User: The target is bacterial aspartate 1-decarboxylase, and the binder is an antibody Fv.

Target sequence: MLISVLKSKISYATITQKELFYIGSITIDEAIMERAQLTINEQVQIVNLNNGERLETYVIPGKRNSNIIALNGPAARKGEIGDQLFILSYALIDPTQEKLDPVLVDLKLND

Starting heavy and light chains: VH: EVQLVQSGAEVKKPGESLNISCKASGYTSTDLFIAWVRQLPGKGLEWMGIILVDDSVTRYSPSFQGQVTISADKSISTAYLQWRSLKASDSAVYYCARNVDMDPFFGLWGRGTLVTVSS VL: QSVLTQPPSVSGAPGQRVTISCAGSSSNDGGYVLVYWYQQLPGTAPKLLIYGNNLRPSGVPDRFSGSKSGTSASLAITGLQAEDEADYYCQSFLKGENSAYVFGTGTKVTVL

Predicted starting complex, target first:
Amino acid sequence: MLISVLKSKISYATITQKELFYIGSITIDEAIMERAQLTINEQVQIVNLNNGERLETYVIPGKRNSNIIALNGPAARKGEIGDQLFILSYALIDPTQEKLDPVLVDLKLND
Amino acid sequence: EVQLVQSGAEVKKPGESLNISCKASGYTSTDLFIAWVRQLPGKGLEWMGIILVDDSVTRYSPSFQGQVTISADKSISTAYLQWRSLKASDSAVYYCARNVDMDPFFGLWGRGTLVTVSS
Amino acid sequence: QSVLTQPPSVSGAPGQRVTISCAGSSSNDGGYVLVYWYQQLPGTAPKLLIYGNNLRPSGVPDRFSGSKSGTSASLAITGLQAEDEADYYCQSFLKGENSAYVFGTGTKVTVL
């Protein structure tokens, strides 16, 4: 039996840009993606700490070391620049065969 | 069920004005974006512009900026494509398309409105 | 200046595999990251066939598949059927100061 478990979590990501008329996605600084072990097109859940909104979208890379976090498309209506997000990725595992320790990236500590 | 209903075919003369419509019906849990796409006879698809219906915020393709007006009436979930003065070169099929699910702006298409402009 | 180039036509016999290429001219600054595919049957509106490079919407047969490598994407149709005779368009997004939606030049698939 496969269960869904936390693969990675980015905490306290600050929205830096919004683009309403772009493909629905979240743009994440490529260096931050690498720290969180996220890949292009990976589905993530976004939780907005400021307004309580939750959504699912896909990750695309942003300019390395720019600290960009951008909500694109309909996602842009789910937050304002300056809002803080948790960004969560999940994996399916067989808990009898494998153990997954989540990758945790806290941007308050490393920003 | 989610549908886009476009207004019927139009036969017009050069210089006449025209307003065609695209009405979204059915339930959706996402904000309504409606895009307009032109297809000239025997040619490919050309994006003209897009509107977020609830806020009436628009973005135009550079090729169509100033050539048409895109507007909406959120009370009836309807977008419009308008010409003040048609040209024969405007003869085409005009599709509207909307977002479905997470984010494809061209996830659901209307049946098209045939516009014929001739002297 | 961004262009998605497709071959004007491809053909195959029933049961064969055909592929349609979609080549971008630039992927700088995140351009052409995700590619979408549309089928337009003769006299009808386009229909979404593939989204996000390789994902199929509900109701699209698994004989349609998409892939992407760098700035080049491909649609494959296996087990070609007469009803697959249509025009096919790729589409992507160019992120920048003036975000734009770019359709490919279109490919006519003929079933022999």

What is the site like?

Model: It centres on a hydrophobic target loop, L20, F21, Y22 and I23, with E19, P74 and R77 nearby. All structures and binding outcomes here are computed predictions, not measurements. Numbering runs sequentially along each chain. Binder residues are marked heavy or light, and all others are the target's.

User: What happens with heavy L to E at position 52, plus light L to P at 34 and Y to F at 36?

Model: Predicted binding is essentially unchanged, so the starting design remains the template. Heavy E52 keeps the leucine's contacts with L20 and R77 and adds a salt bridge to R77. Light P34 still meets I23, but light F36 loses it, perhaps offsetting the gain.

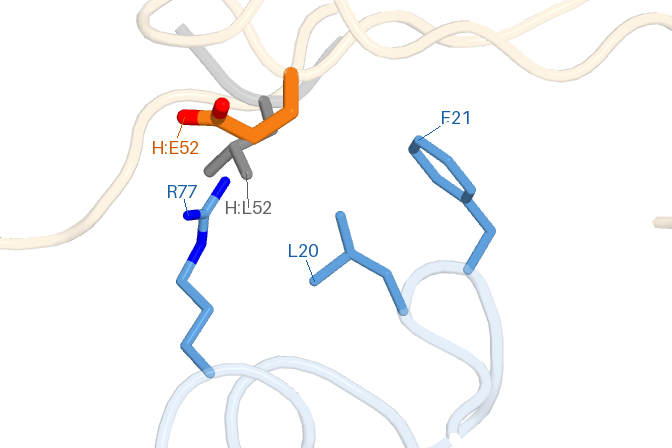
Heavy L to E at position 52 with target L20, F21 and R77, showing the old side chain gray, the new orange and the target blue. Only one of the repeated predictions is pictured each time, with dashes for its possible hydrogen bonds; some don't hold up in repeat predictions, and the text doesn't count them.

User: What about heavy D to S at position 31, D to N at 55 and D to E at 103, with light L to T at 34?

Model: Predicted binding is reduced, and the mutant cannot be placed reliably. In the template, heavy D31 and D55 both form salt bridges with R77, so losing both charges is a plausible cause.

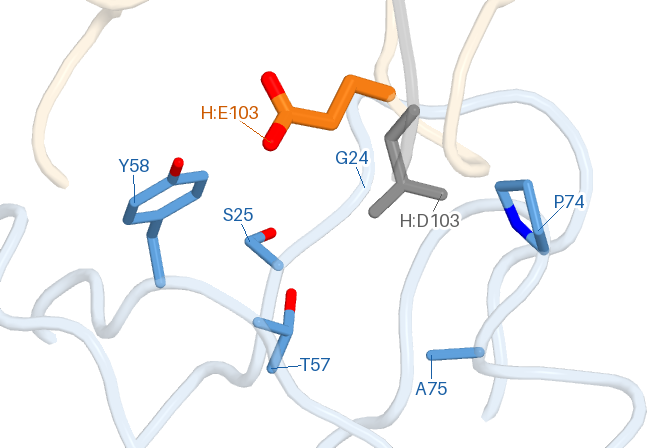
Heavy D to E at position 103, overlaid on the template's pose, with target G24, Y58 and P74.

User: And heavy D to E at position 54, V to D at 57 and F to W at 105, with light K to L at 95?

Model: This leaves predicted binding about the same. Heavy D57 adds L20 to its F21 contact, and light L95 settles against Q17, E19 and I68. Heavy W105 trades P74 for a hydrogen bond to the F21 backbone, while heavy E54 stays unengaged. The template stands.

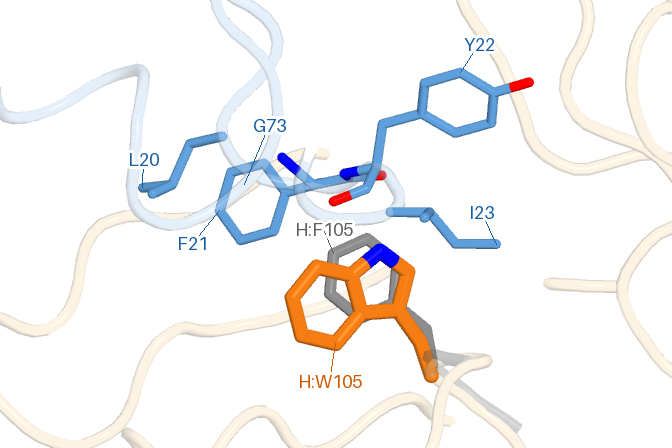
Heavy F to W at position 105, with the template overlaid on the new pose, beside target F21, Y22 and I23.

User: How about heavy I to W at position 51 and light F to Y at 93?

Model: The pair reduces predicted binding, with no dependable pose. Heavy I51 only grazes F21, and light F93 rests on Y22. Extra bulk or a hydroxyl might disturb packing, but the contacts do not settle the cause.

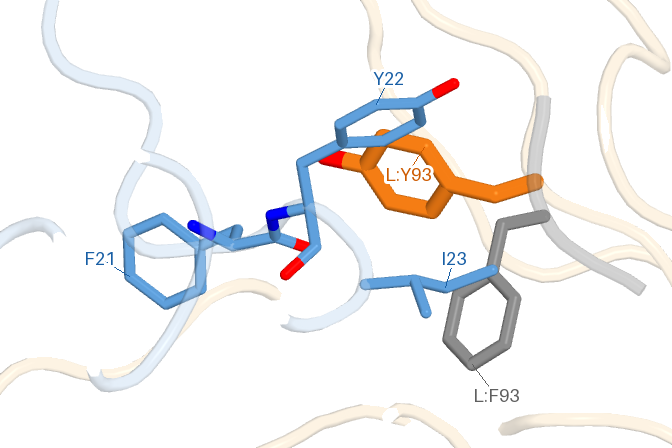
Light F to Y at position 93 with target F21, Y22 and I23.

User: What of heavy L to I at position 52, R to S at 59 and F to W at 105?

Model: Predicted binding is roughly unchanged, and the template stays. Heavy S59 loses the salt bridge to E19, and heavy W105 shifts from F21, Y22 and P74 to I23. New contacts, including heavy I52 with F21 and light L34 with I40, may compensate.

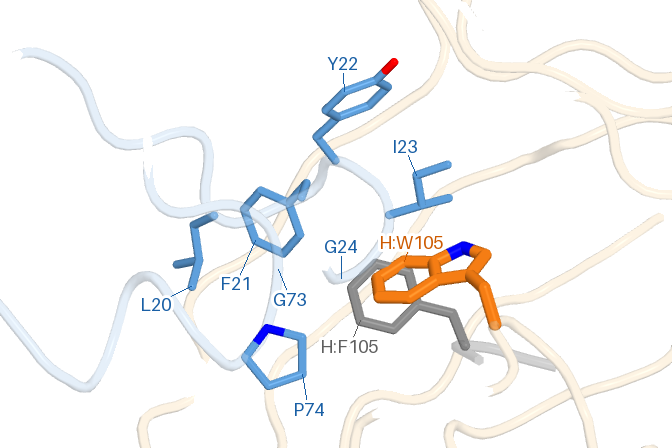
Heavy F to W at position 105 with target F21, Y22, I23 and P74.

User: And heavy F to Y at position 33 with light G to F at 31?

Model: Predicted binding is improved, and this mutant becomes the template. Heavy Y33 keeps a ring against F21 and adds a hydrogen bond to the L20 backbone, suggesting that tyrosine suits a greasy loop with accessible backbone groups. Light F31 finds no stable partner, though light V33 gains P61 and light L34 gains I40. Either substitution could contribute.

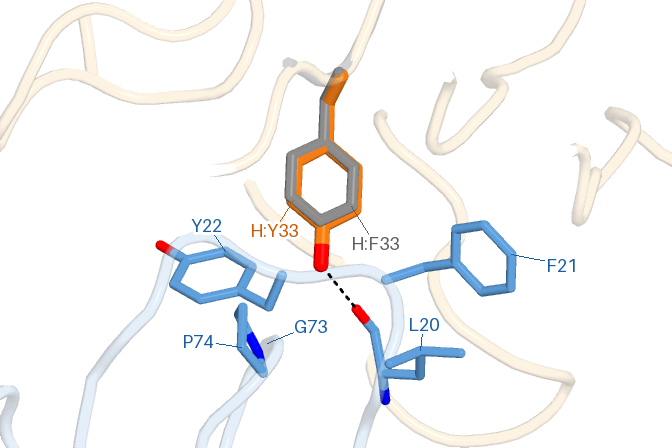
Heavy F to Y at position 33, with the earlier binder overlaid on the new pose, beside target L20, F21 and P74.

User: What about heavy T to R at position 58, R to M at 59 and M to K at 102, with light L to N at 34?

Model: Here predicted binding is reduced, and the pose is uncertain. Heavy M59 cannot form the salt bridge to E19. Polar side chains also replace heavy M102, which lies against Y58, and light L34, against I40 and I60, possibly weakening hydrophobic packing.

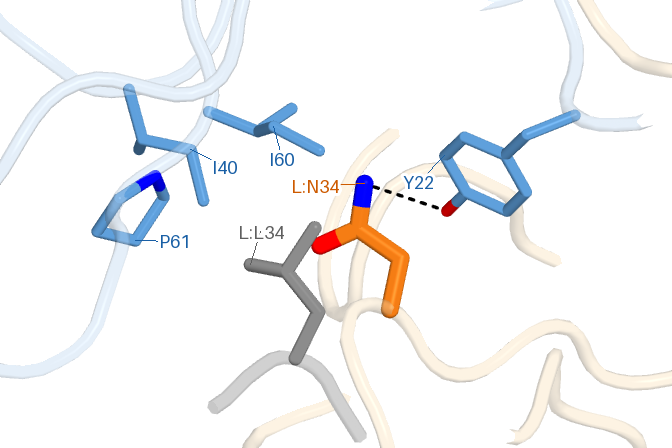
Light L to N at position 34 with target I40, I60 and P61.

User: And heavy Y to H at position 33, V to T at 57 and R to N at 59?

Model: Predicted binding is greatly reduced, with no trustworthy pose. All three template residues touch F21, so their replacements may enclose its ring less well, while endangering the L20 hydrogen bond and removing the E19 salt bridge.

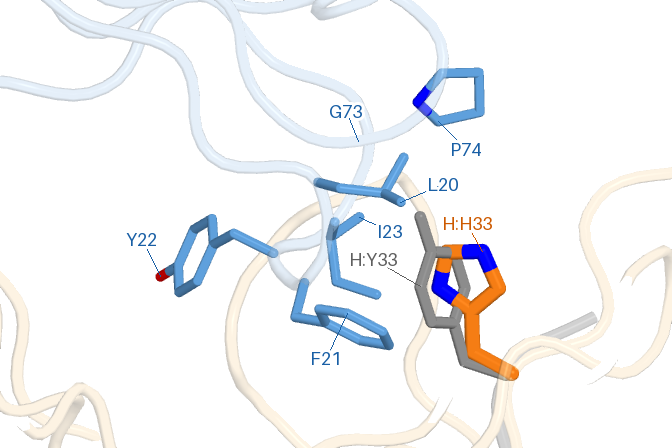
Heavy Y to H at position 33, overlaid on the template's pose, with target L20 and F21.

User: How about heavy Y to L at position 33 and I to W at 50?

Model: These sharply reduce predicted binding, and the pose is again unresolved. Both positions border F21 in the template. Leucine lacks a hydroxyl to reach the L20 backbone, and tryptophan may crowd F21.

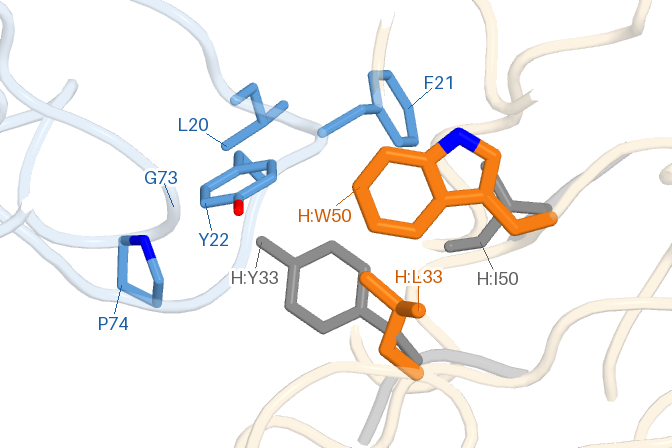
Heavy Y to L at position 33 and I to W at 50, overlaid on the template's pose, with target L20 and F21.

User: What happens with heavy V to A at position 57 and F to L at 105, plus light Y to W at 101?

Model: Predicted binding is greatly improved, and all three enter the template. Heavy A57 still touches F21, while heavy L105 gives up F21 but keeps Y22 and I23. Light W101 retains the hydrogen bond to the F21 backbone, its ring now against Y22 and I23. Heavy M102 gains a backbone-to-backbone hydrogen bond with G24. Redistributing bulk may let the loop seat more closely.

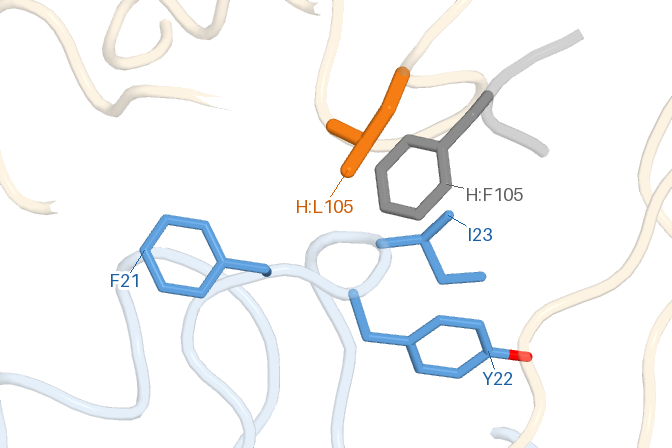
Heavy F to L at position 105 with target F21, Y22 and I23.

User: And heavy T to K at position 58 and P to Y at 104, with light K to F at 95 and G to S at 96?

Model: This improves predicted binding and becomes the template. Where light K95 only skims the target, light F95 lies against E19, Y22, T27 and N72. The light S96 backbone adds a hydrogen bond to Q17. Heavy K58 and heavy Y104 make only glancing contact, so the light substitutions seem the likelier contributors, though none is isolated.

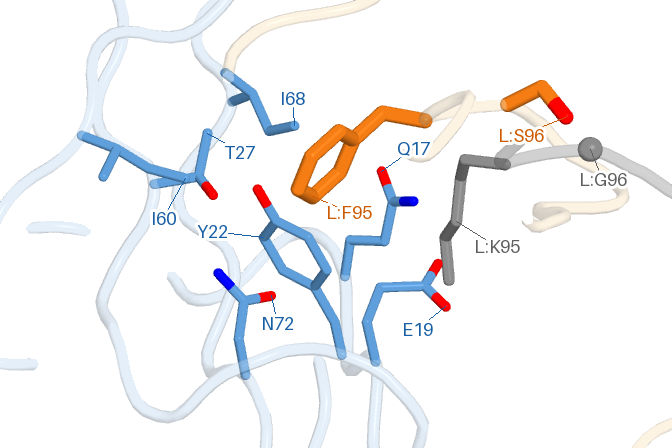
Light K to F at position 95 and G to S at 96 with target Q17, E19, Y22, T27 and N72.

User: What of heavy Y to H at position 33, I to F at 51 and L to N at 52, with light N to I at 53?

Model: Predicted binding is much reduced. Heavy H33 keeps F21 but loses the L20 hydrogen bond, heavy N52 moves from L20 to F21, and heavy M102 loses its bond to G24. Heavy F51 and light I53 offer little contact. A looser hold on the loop's backbone may be responsible.

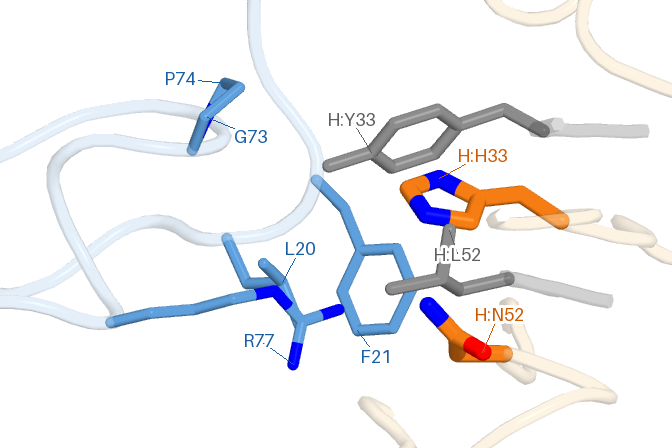
Heavy Y to H at position 33 and L to N at 52 with target L20, F21 and R77.

User: How about light L to N at position 34, F to K at 95 and W to Y at 101?

Model: There is a large reduction in predicted binding. Light N34 exchanges I60 packing for a hydrogen bond to N41, and light K95 merely brushes Q17 and E19. Light Y101 keeps its backbone bond but leaves Y22, as does heavy L105. Uncovering Y22 is a plausible cost.

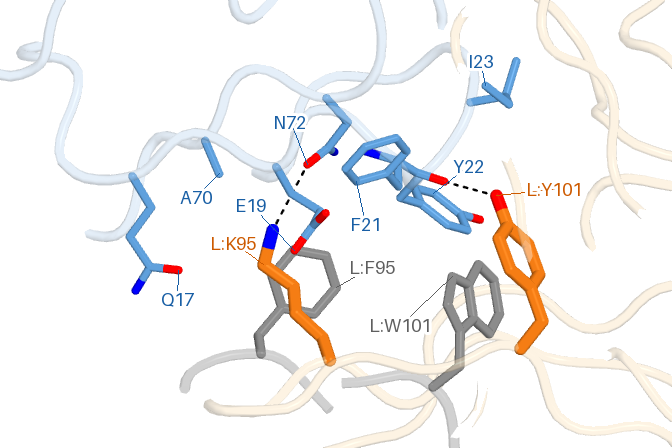
Light F to K at position 95 and W to Y at 101 with target E19, F21 and Y22.

User: And heavy Y to M at position 104, with light F to E at 31 and F to H at 95?

Model: Predicted binding is reduced. Light F31 lies against G62, K63 and I68 in this template, and glutamate loses those contacts. Light H95 keeps E19 and Y22 and hydrogen-bonds to T27, but loses N72, while heavy M104 loses a faint I23 contact. The new bond apparently cannot repay the lost packing and the light S96 bond to Q17, which also disappears.

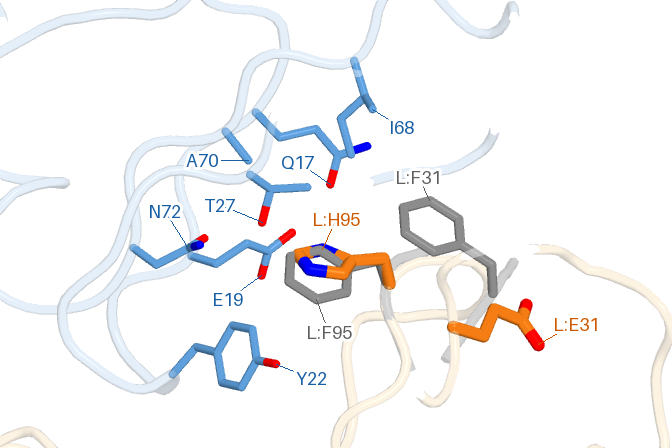
Light F to H at position 95 and F to E at 31 with target E19, Y22, T27 and I68.

User: Which design is best overall?

Model: The current template, with predicted binding greatly improved over the start and a confidently modelled interface. It carries heavy Y33, A57, K58, Y104 and L105, and light F31, F95, S96 and W101.

Its sequences: VH: EVQLVQSGAEVKKPGESLNISCKASGYTSTDLYIAWVRQLPGKGLEWMGIILVDDSAKRYSPSFQGQVTISADKSISTAYLQWRSLKASDSAVYYCARNVDMDYLFGLWGRGTLVTVSS VL: QSVLTQPPSVSGAPGQRVTISCAGSSSNDGFYVLVYWYQQLPGTAPKLLIYGNNLRPSGVPDRFSGSKSGTSASLAITGLQAEDEADYYCQSFLFSENSAWVFGTGTKVTVL

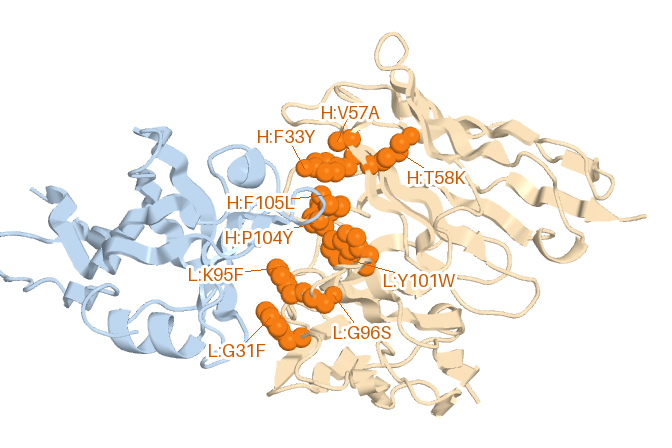
The final complex, target pale blue and binder pale orange, with side chains that differ from the start as orange spheres.

User: What does this target want from a binder?

Model: The predictions favor hydrophobic cover for the loop together with hydrogen bonds to its backbone. Heavy Y33, I50 and L105 surround target F21, while light aromatics at 93, 95 and 101 cover target Y22. Heavy tyrosine 33, light tryptophan 101 and the heavy M102 backbone supply the hydrogen bonds. At the edges, acidic heavy D55 pairs with R77, basic heavy R59 pairs with E19, and nonpolar light F31, V33 and L34 cover the patch around target I60 and I68.

The predictions disfavor mutants with histidine or leucine at heavy 33, polar replacements at light 31, 34 or 95, or loss of both acids facing R77. Those substitutions all come with others, so their individual effects remain inferences.